# Tuning an antibody against a YwbE family protein

The surface this antibody covered on its target, a YwbE family protein from Algoriphagus, was a patch of strands and neighboring loops. It offered a lysine and an arginine side by side, several hydrophobic side chains, some acidic ones, and exposed backbone available for hydrogen bonding. All structures and outcomes here were computed rather than measured, so they are plausible but unconfirmed predictions.

Target sequence: MDRKTLPGNIRKNIQIGDEVTIVQKHHQRSGELTEGFVKRILTSSPSHPHGIKVMLDTGEVGRVKEVFPEED

Starting antibody variable domains: VH: QVQLVQSGAEVKKPGASVKVSCKASGYTISRYEMNWMRQAPGQGLEWMGWILPLHDLIKYADKFQGRVTFTLDTSISTAYMELSRLRSDDTAVYYCAREATIRGYDLAYWGQGTLVTVSS VL: DVVMTQSPLSLPVTLGQPASISCRSSQSLLTSNGETLLHWYLQKPGQSPQLLIYKASNRASGVPDRFSGSGSGTDFTLKISRVEAEDVGVYYCMQTLQAPFTFGQGTKLEIK

The predicted pose of the binder on its target:
Amino acid sequence: MDRKTLPGNIRKNIQIGDEVTIVQKHHQRSGELTEGFVKRILTSSPSHPHGIKVMLDTGEVGRVKEVFPEED
Amino acid sequence: QVQLVQSGAEVKKPGASVKVSCKASGYTISRYEMNWMRQAPGQGLEWMGWILPLHDLIKYADKFQGRVTFTLDTSISTAYMELSRLRSDDTAVYYCAREATIRGYDLAYWGQGTLVTVSS
Amino acid sequence: DVVMTQSPLSLPVTLGQPASISCRSSQSLLTSNGETLLHWYLQKPGQSPQLLIYKASNRASGVPDRFSGSGSGTDFTLKISRVEAEDVGVYYCMQTLQAPFTFGQGTKLEIK
Repeated sequence: MDRKTLPGNIRKNIQIGDEVTIVQKHHQRSGELTEGFVKRILTSSPSHPHGIKVMLDTGEVGRVKEVFPEED
Repeated sequence: QVQLVQSGAEVKKPGASVKVSCKASGYTISRYEMNWMRQAPGQGLEWMGWILPLHDLIKYADKFQGRVTFTLDTSISTAYMELSRLRSDDTAVYYCAREATIRGYDLAYWGQGTLVTVSS
Repeated sequence: DVVMTQSPLSLPVTLGQPASISCRSSQSLLTSNGETLLHWYLQKPGQSPQLLIYKASNRASGVPDRFSGSGSGTDFTLKISRVEAEDVGVYYCMQTLQAPFTFGQGTKLEIK
């Protein structure tokens, strides 16, 4: 209800500065999520089955699960 | 504190390669993006790409793709830029530069520059 | 690629007078969380570039308050309220929103 999300596997859903959740490589089995803001978009293709790879502005790298769009 | 010291000037012939070093001190070299730029004599600045060793990430500007290689030796805190198949228009001062902070987007720390002259 | 256009390219000024340098980007440099990824550098004669202003309006450490930056979106301005002899050099704007990171052509500031 409070927050809509976009899927993290479509590159055009993701902009620099977006709030996202990612799955880091060492969290792939557990599914543990890391929340932060996108600093770099690392996947060049328009989509990826496991999520677009990004680096957060706190330095973590992982595949995006959810994108939280800007609120009105 | 943060300091980037580059290797000395080089003179090369067309078709050769050059490898410029950038020794970092005052921080852990693998945790920050290391950017490479160049500046032809009397011209403006041109970004060549970055490397972030912690995550094995490299981005090359398309113009240099296939001719440039970034590497890093963490044991001696030194980044390298190698440019192959040199042409006379590769004559430039080459710079390494580091972002201000991990969260930053700006380049705050610059090496002193390395002049590479390509002449026949 | 984001094209960065500076004006003027040559800027002769009288000591003690103000100076203003314009930079325009071919697309917005605003991130979705409100950061403007436009930075200003000064390259003094024979030196490496040094950061003056980051994120459009923030002075870097050690930069005198006579330097100020403004603008958002696609139009940016660097101002020097009173030019001093040490301000001579070439000024560059740079965007770091997307690769390839790009610079303006440079503005050469000289004392006339």

Antibody residues carry H: for the heavy chain or L: for the light chain, and target residues have no prefix. Numbering is sequential along each chain.

At the start, the heavy chain's binding loops (CDRs) met the target's Lys39, Arg40 and Leu42, along with the stretch from Met55 to Val61. The light chain covered Ile16 through Asp18 and Phe37, and also reached Arg40. Each trial made one or more swaps in the template, meaning the best design so far.

Trial 1. L:S32N replaced a CDR-L1 serine that hydrogen-bonded to the target backbone from Ile16 through Asp18, and to the Asp18 side chain. Predicted binding was about the same, and the template kept its serine. The asparagine preserved the backbone-to-backbone bond with Ile16 and a hydrogen bond to Asp18, but traded the other backbone bonds for packing against Gly17 and Asp18. The exchange was apparently an even one.

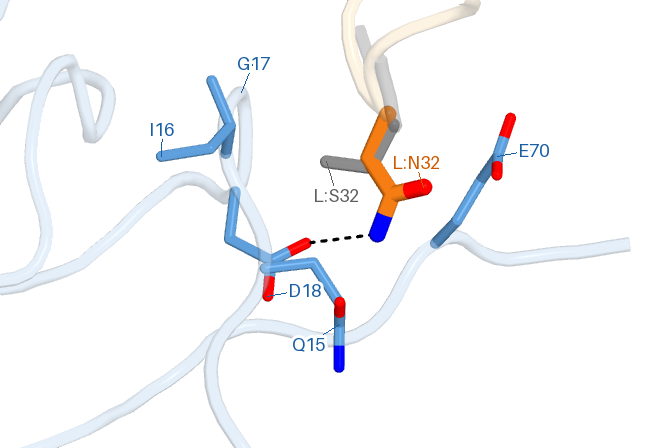
L:S32N beside target Gln15 through Asp18, with the old side chain in gray, the new one in orange and target residues in blue. Dashes in these pictures mark polar contacts in a single prediction; the text counts only contacts that most of the models share.

Trial 2. H:E33H/H:L52V changed a CDR-H1 glutamate that formed a salt bridge with Arg40 and a CDR-H2 leucine that rested on Met55. The variant came out far behind in the prediction and was dropped. It could not be placed reliably on the target, so its contacts were unknown. Histidine lacks the negative charge that complements arginine, and valine has less reach than leucine, so either swap or both could have been responsible.

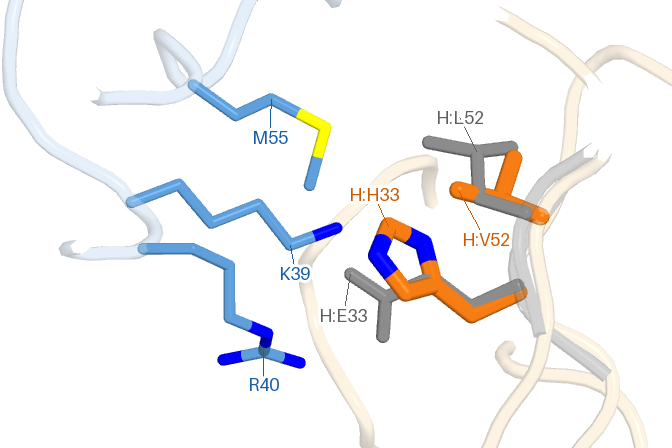
H:E33H/H:L52V laid onto the template's pose, with target Lys39, Arg40 and Met55.

Trial 3. L:T31Y put a tyrosine in place of the CDR-L1 threonine that lay against Ile16. By the model, this design was much less likely to bind, and the template stood. No dependable bound arrangement emerged. A plausible reading is that the space beside Ile16 accommodated a compact side chain but not a large aromatic ring.

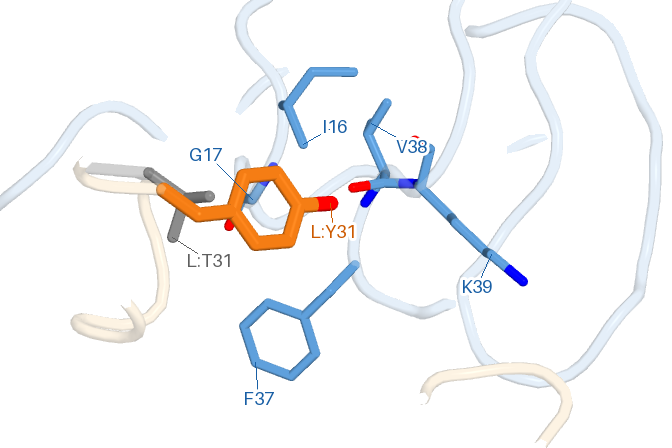
L:T31Y overlaid on the template's pose, near target Ile16, Gly17 and Phe37 through Lys39.

Trial 4. L:T31V/L:S32D/L:N33F rewrote a run of CDR-L1, where the threonine touched Ile16, the serine bonded to Ile16 through Asp18, and the asparagine lay on Gly17 and Phe37. Predicted binding was far weaker, so none of the swaps was kept. The complex was too uncertain to read contacts from. The new aspartate may have been repelled by Asp18, or the phenylalanine may have crowded the loop, but the trial could not separate the swaps.

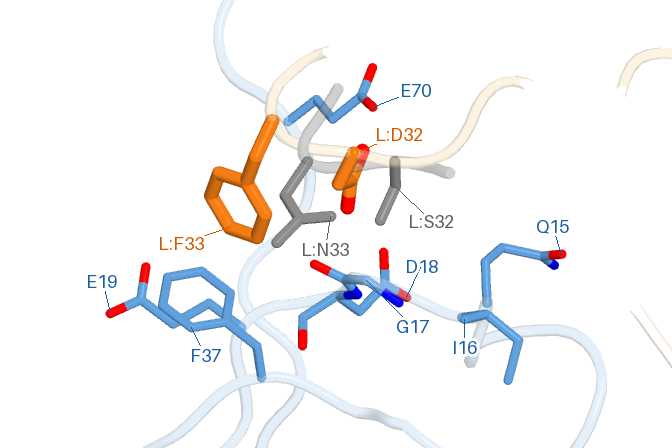
The L:S32D and L:N33F swaps laid onto the template's pose, with target Ile16, Gly17, Asp18 and Phe37.

Trial 5. H:R103S shortened a CDR-H3 arginine that packed against Asp57 and formed a salt bridge with it. This variant came out ahead in the prediction and became the template. The serine still touched Asp57, without the salt bridge, while H:Glu33 gained a salt bridge to Lys39. Removing a long, positive side chain from the neighborhood of Lys39 may have been worth more than the lost charge pair, since salt bridges open to water often contribute little.

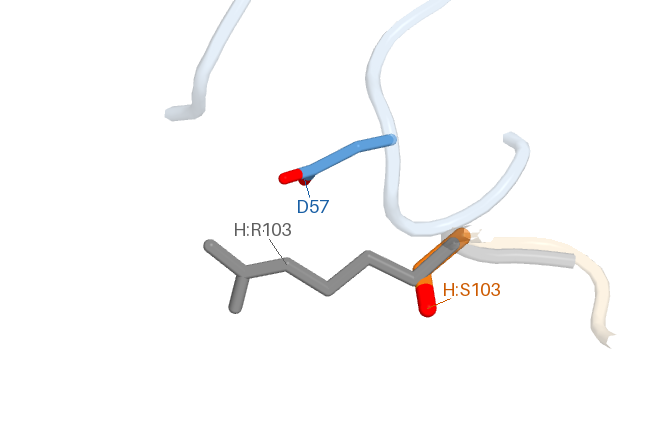
H:R103S next to target Asp57.

Trial 6. H:E99D trimmed one carbon from the CDR-H3 glutamate that paired with Lys39. Predicted binding was weaker, and the glutamate stayed. The aspartate still made the salt bridge, but H:Glu33 lost its own link to Lys39, while H:Leu57 picked up a contact with Val61. Because the charge was unchanged, reach probably mattered: the shorter acid may have held the lysine in a less favorable position.

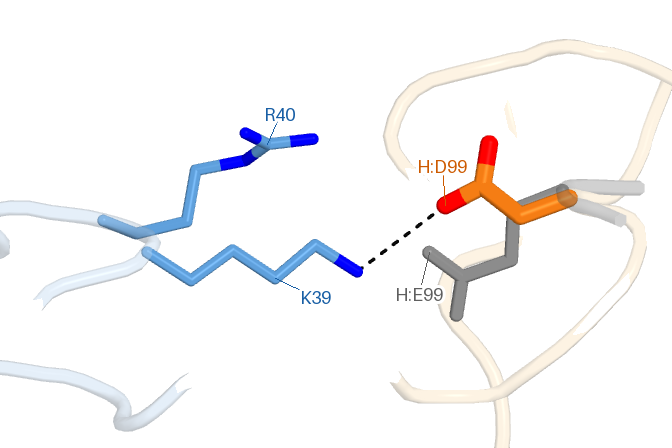
H:E99D with target Lys39 and Arg40.

Trial 7. H:R31K exchanged one positive residue for another in CDR-H1, where the arginine had no consistent contact with the target. The prediction put the variant about level with the template, which was retained. The lysine made no lasting contact either, and a conservative swap outside the interface presumably had little to alter.

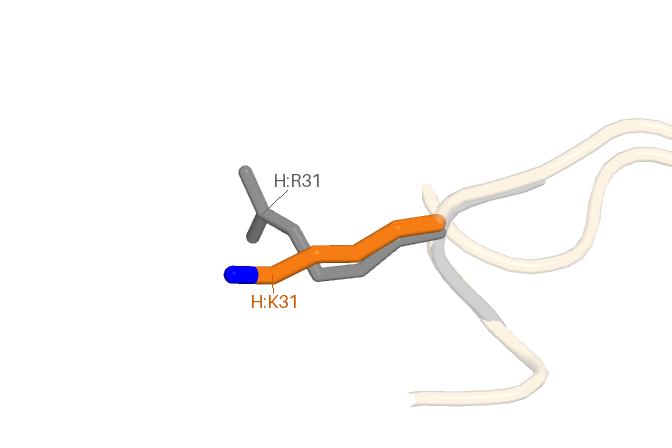
H:R31K, with no target residue near enough to show.

Trial 8. H:W50E/H:S103Y replaced the CDR-H2 tryptophan lying across Arg40 and Leu42, together with the CDR-H3 serine touching Asp57. The pair fell far behind in the prediction and was discarded. The model found no trustworthy placement for it. Glutamate could in principle pair with Arg40, but it cannot supply tryptophan's broad, flat packing surface, and tyrosine may have been too bulky near Asp57. Neither swap was tested alone.

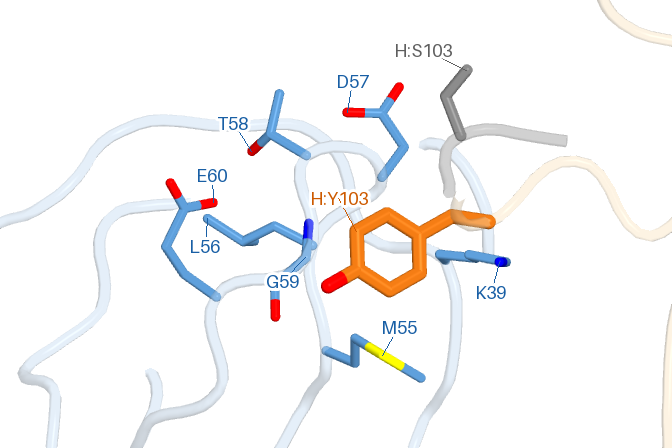
The H:S103Y swap overlaid on the template's pose, with target Lys39 and Met55 through Glu60.

Trial 9. H:H55L changed a CDR-H2 histidine that hydrogen-bonded to the backbone of Gly59 and leaned on Val61. The result was less likely to bind, by the model, and was not carried forward. Leucine maintained the Val61 contact, but its side chain cannot form hydrogen bonds. Losing the link to Gly59 was the likely cost.

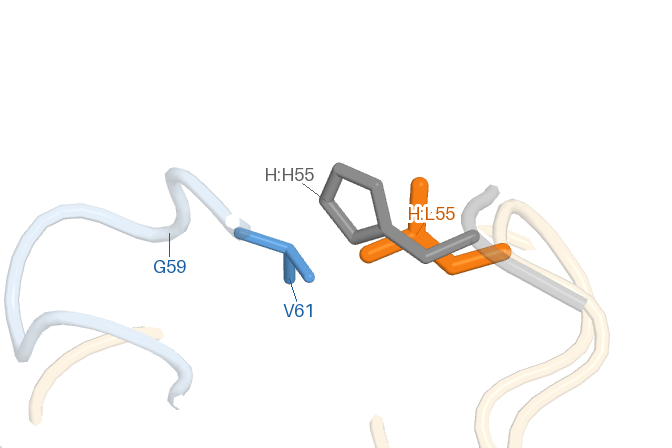
H:H55L beside target Gly59 and Val61.

Trial 10. H:H55M put methionine in place of the same histidine, the partner of Gly59 and Val61. Predicted binding was again weaker than the template's, so histidine remained. Like leucine, methionine touched Val61 and made no bond to Gly59. That a branched side chain and a flexible one both fell short suggested that hydrophobic packing alone was not enough here.

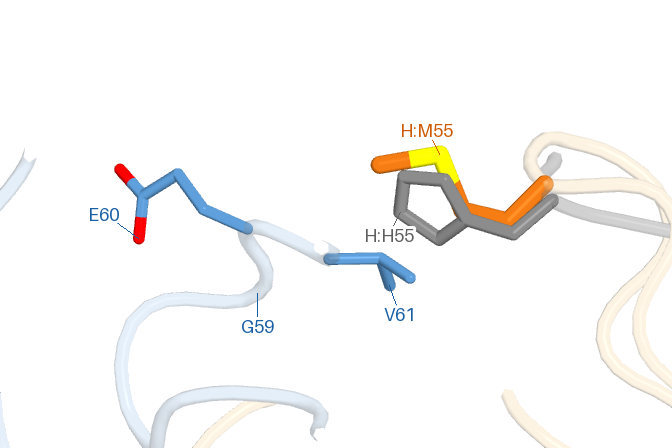
H:H55M beside target Gly59, Glu60 and Val61.

Trial 11. L:T31P introduced proline at the CDR-L1 threonine that contacted Ile16. It came out behind in the prediction and was set aside. Proline still touched Ile16, but neighboring L:Ser32 lost a hydrogen bond to the Ile16 backbone and gained packing against Gly17 and Asp18. H:Tyr105 also lost a contact it had with Ile16 in the template, and H:Glu33 lost its bridge to Lys39. Proline's rigid backbone probably shifted the loop, so compact size alone did not seem sufficient.

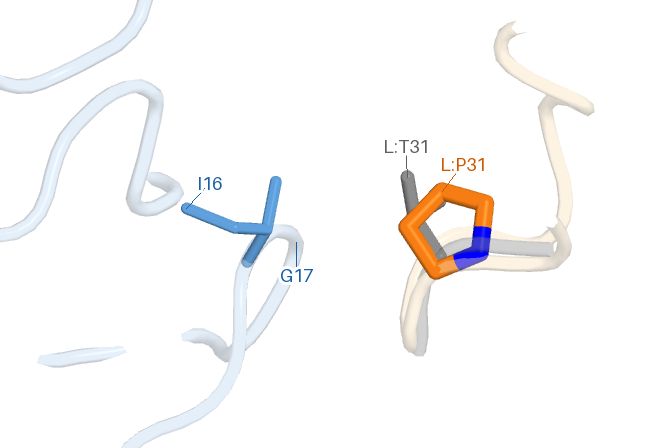
L:T31P with target Ile16 and Gly17.

Trial 12. H:E33D/H:Y105V/L:L37A shrank the CDR-H1 glutamate bridging Lys39 and Arg40, the CDR-H3 tyrosine against Ile16 and Lys39, and a CDR-L1 leucine that grazed Ile16. By the model, binding became far less likely, and the template was unchanged. The variant's position on the target was unresolved. Shortening all these side chains may have left gaps and stretched the charge pairs, though no single swap could be blamed.

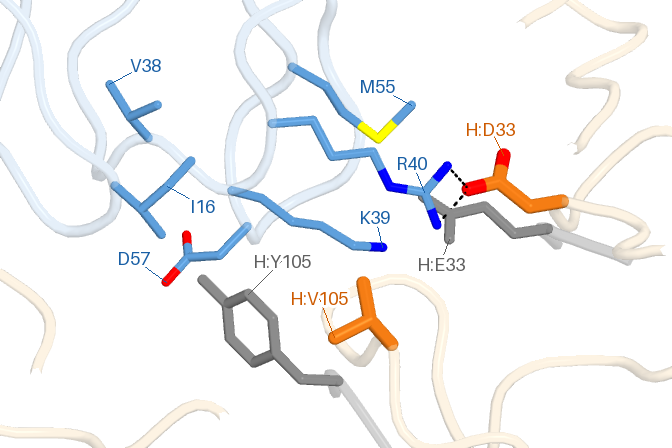
The H:E33D and H:Y105V swaps, with target residues including Ile16, Lys39 and Arg40.

Trial 13. H:D106E lengthened a CDR-H3 aspartate that had no regular partner on the target. Predicted binding was stronger, making this the new template. The glutamate found no such partner either, and the bridge from H:Glu33 to Lys39 disappeared, so that bridge was evidently dispensable. The contacts did not explain the gain, although an effect on loop shape was possible.

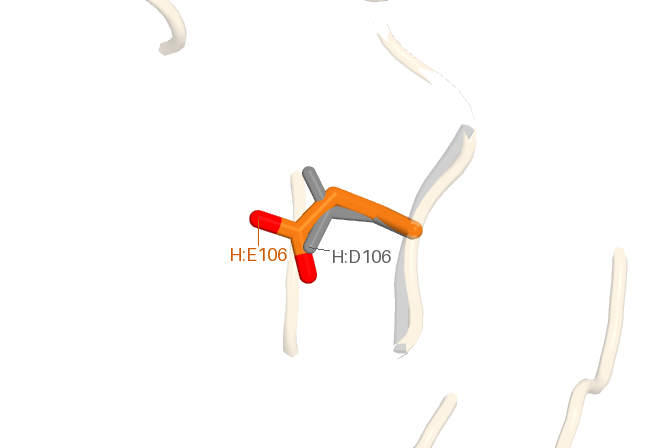
H:D106E, with no target residue close enough to draw.

Trial 14. H:R31K/L:E35K placed lysines in CDR-H1 and CDR-L1, replacing residues that did not consistently touch the target. The combination came out ahead in the prediction, and both swaps entered the template. Neither lysine formed a stable contact. H:R31K alone had made little difference on an earlier template, which hinted at L:E35K or the pairing. Reversing a negative charge on the loop facing Asp18 might have helped at a distance, but the contacts offered no confirmation.

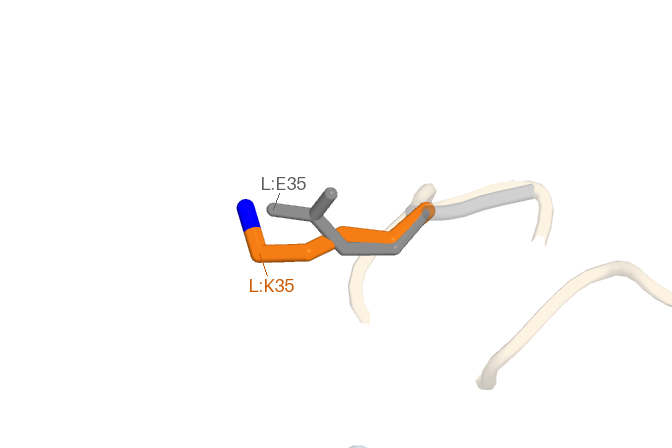
The L:E35K swap, with no target residue within drawing range.

Trial 15. L:S32R brought arginine to the CDR-L1 position where serine hydrogen-bonded along Ile16, Gly17 and Asp18. Predicted binding hardly changed, so the serine stayed. Arginine kept the backbone-to-backbone bond with Ile16, formed a salt bridge with Asp18, and lay against Gln15, Gly17 and Asp18. The serine's other hydrogen bonds were gone, as was the contact between H:Ser103 and Asp57. As with asparagine, gains and losses seemed to cancel.

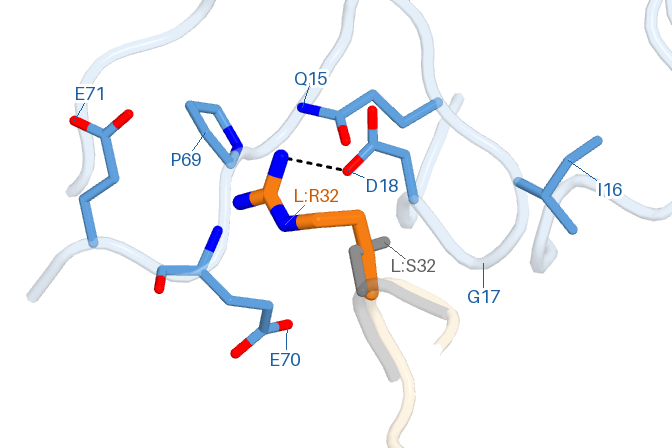
L:S32R with target Gln15 through Asp18 and Pro69 through Glu71.

Trial 16. H:P53A/H:T101S/H:G104A changed a CDR-H2 proline with no persistent target contact, a CDR-H3 threonine that brushed Lys39, and a CDR-H3 glycine whose backbone hydrogen-bonded to Lys39. The variant was more likely to bind, by the model, and became the template. Each new residue behaved toward the target much as the old one had, while H:Ser103 lost touch with Asp57. Replacing proline and glycine alters backbone flexibility, which may have suited the loops, but the contacts gave no explanation and no swap could be credited alone.

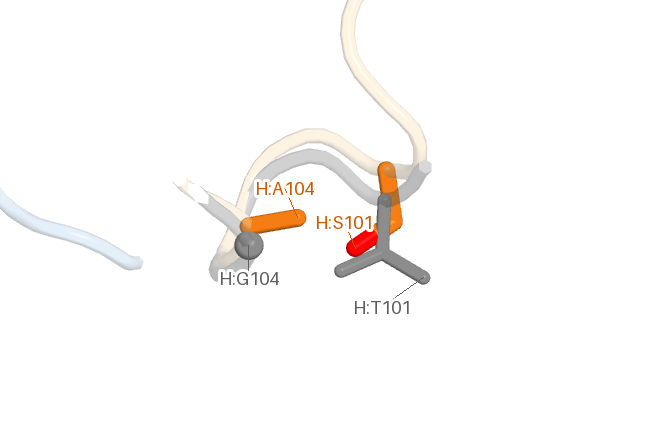
The H:G104A and H:T101S swaps, with no target residue near enough to be drawn.

That template was the best design overall, with far stronger predicted binding than the starting antibody. It carried H:R31K/H:P53A/H:T101S/H:R103S/H:G104A/H:D106E in the heavy chain and L:E35K in the light chain.

Final sequences: VH: QVQLVQSGAEVKKPGASVKVSCKASGYTISKYEMNWMRQAPGQGLEWMGWILALHDLIKYADKFQGRVTFTLDTSISTAYMELSRLRSDDTAVYYCAREASISAYELAYWGQGTLVTVSS VL: DVVMTQSPLSLPVTLGQPASISCRSSQSLLTSNGKTLLHWYLQKPGQSPQLLIYKASNRASGVPDRFSGSGSGTDFTLKISRVEAEDVGVYYCMQTLQAPFTFGQGTKLEIK

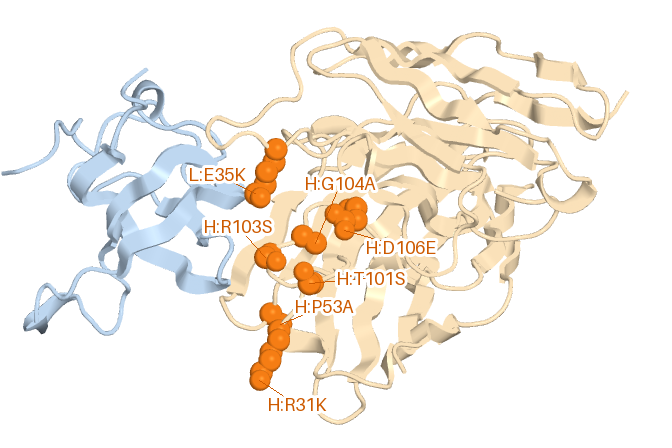
The whole final complex, with the target in pale blue, the antibody in pale orange and side chains that differ from the start as orange spheres.

For this target, the predictions favored a binder that surrounded Lys39 and Arg40 with acids and aromatic rings. Lys39 paired with H:Glu99, where glutamate did better than aspartate, and was also held by H:Tyr105 and the backbones of H:Ile102 and H:Ala104. Arg40 paired with H:Glu33 and lay against H:Trp50 and L:Phe101. Nearby, H:Leu52 covered Met55 and H:Leu57 covered Leu42. At H:His55, the preference was for a side chain able to hydrogen-bond to Gly59 while touching Val61.

On the light-chain side, the predictions favored compact L:Thr31 against Ile16, where tyrosine and proline were both worth avoiding. L:Leu97 also covered Ile16, and L:Asn33 lay on Gly17 and Phe37. L:Ser32 tolerated asparagine or arginine, each of which preserved the backbone bond to Ile16.

The model disfavored purely hydrophobic replacements for H:His55, as well as the combinations that changed the size or charge of several main contact residues at once. It favored leaving those side chains intact, using serine in place of H:Arg103, and making mostly modest swaps at loop positions around the edge of the interface.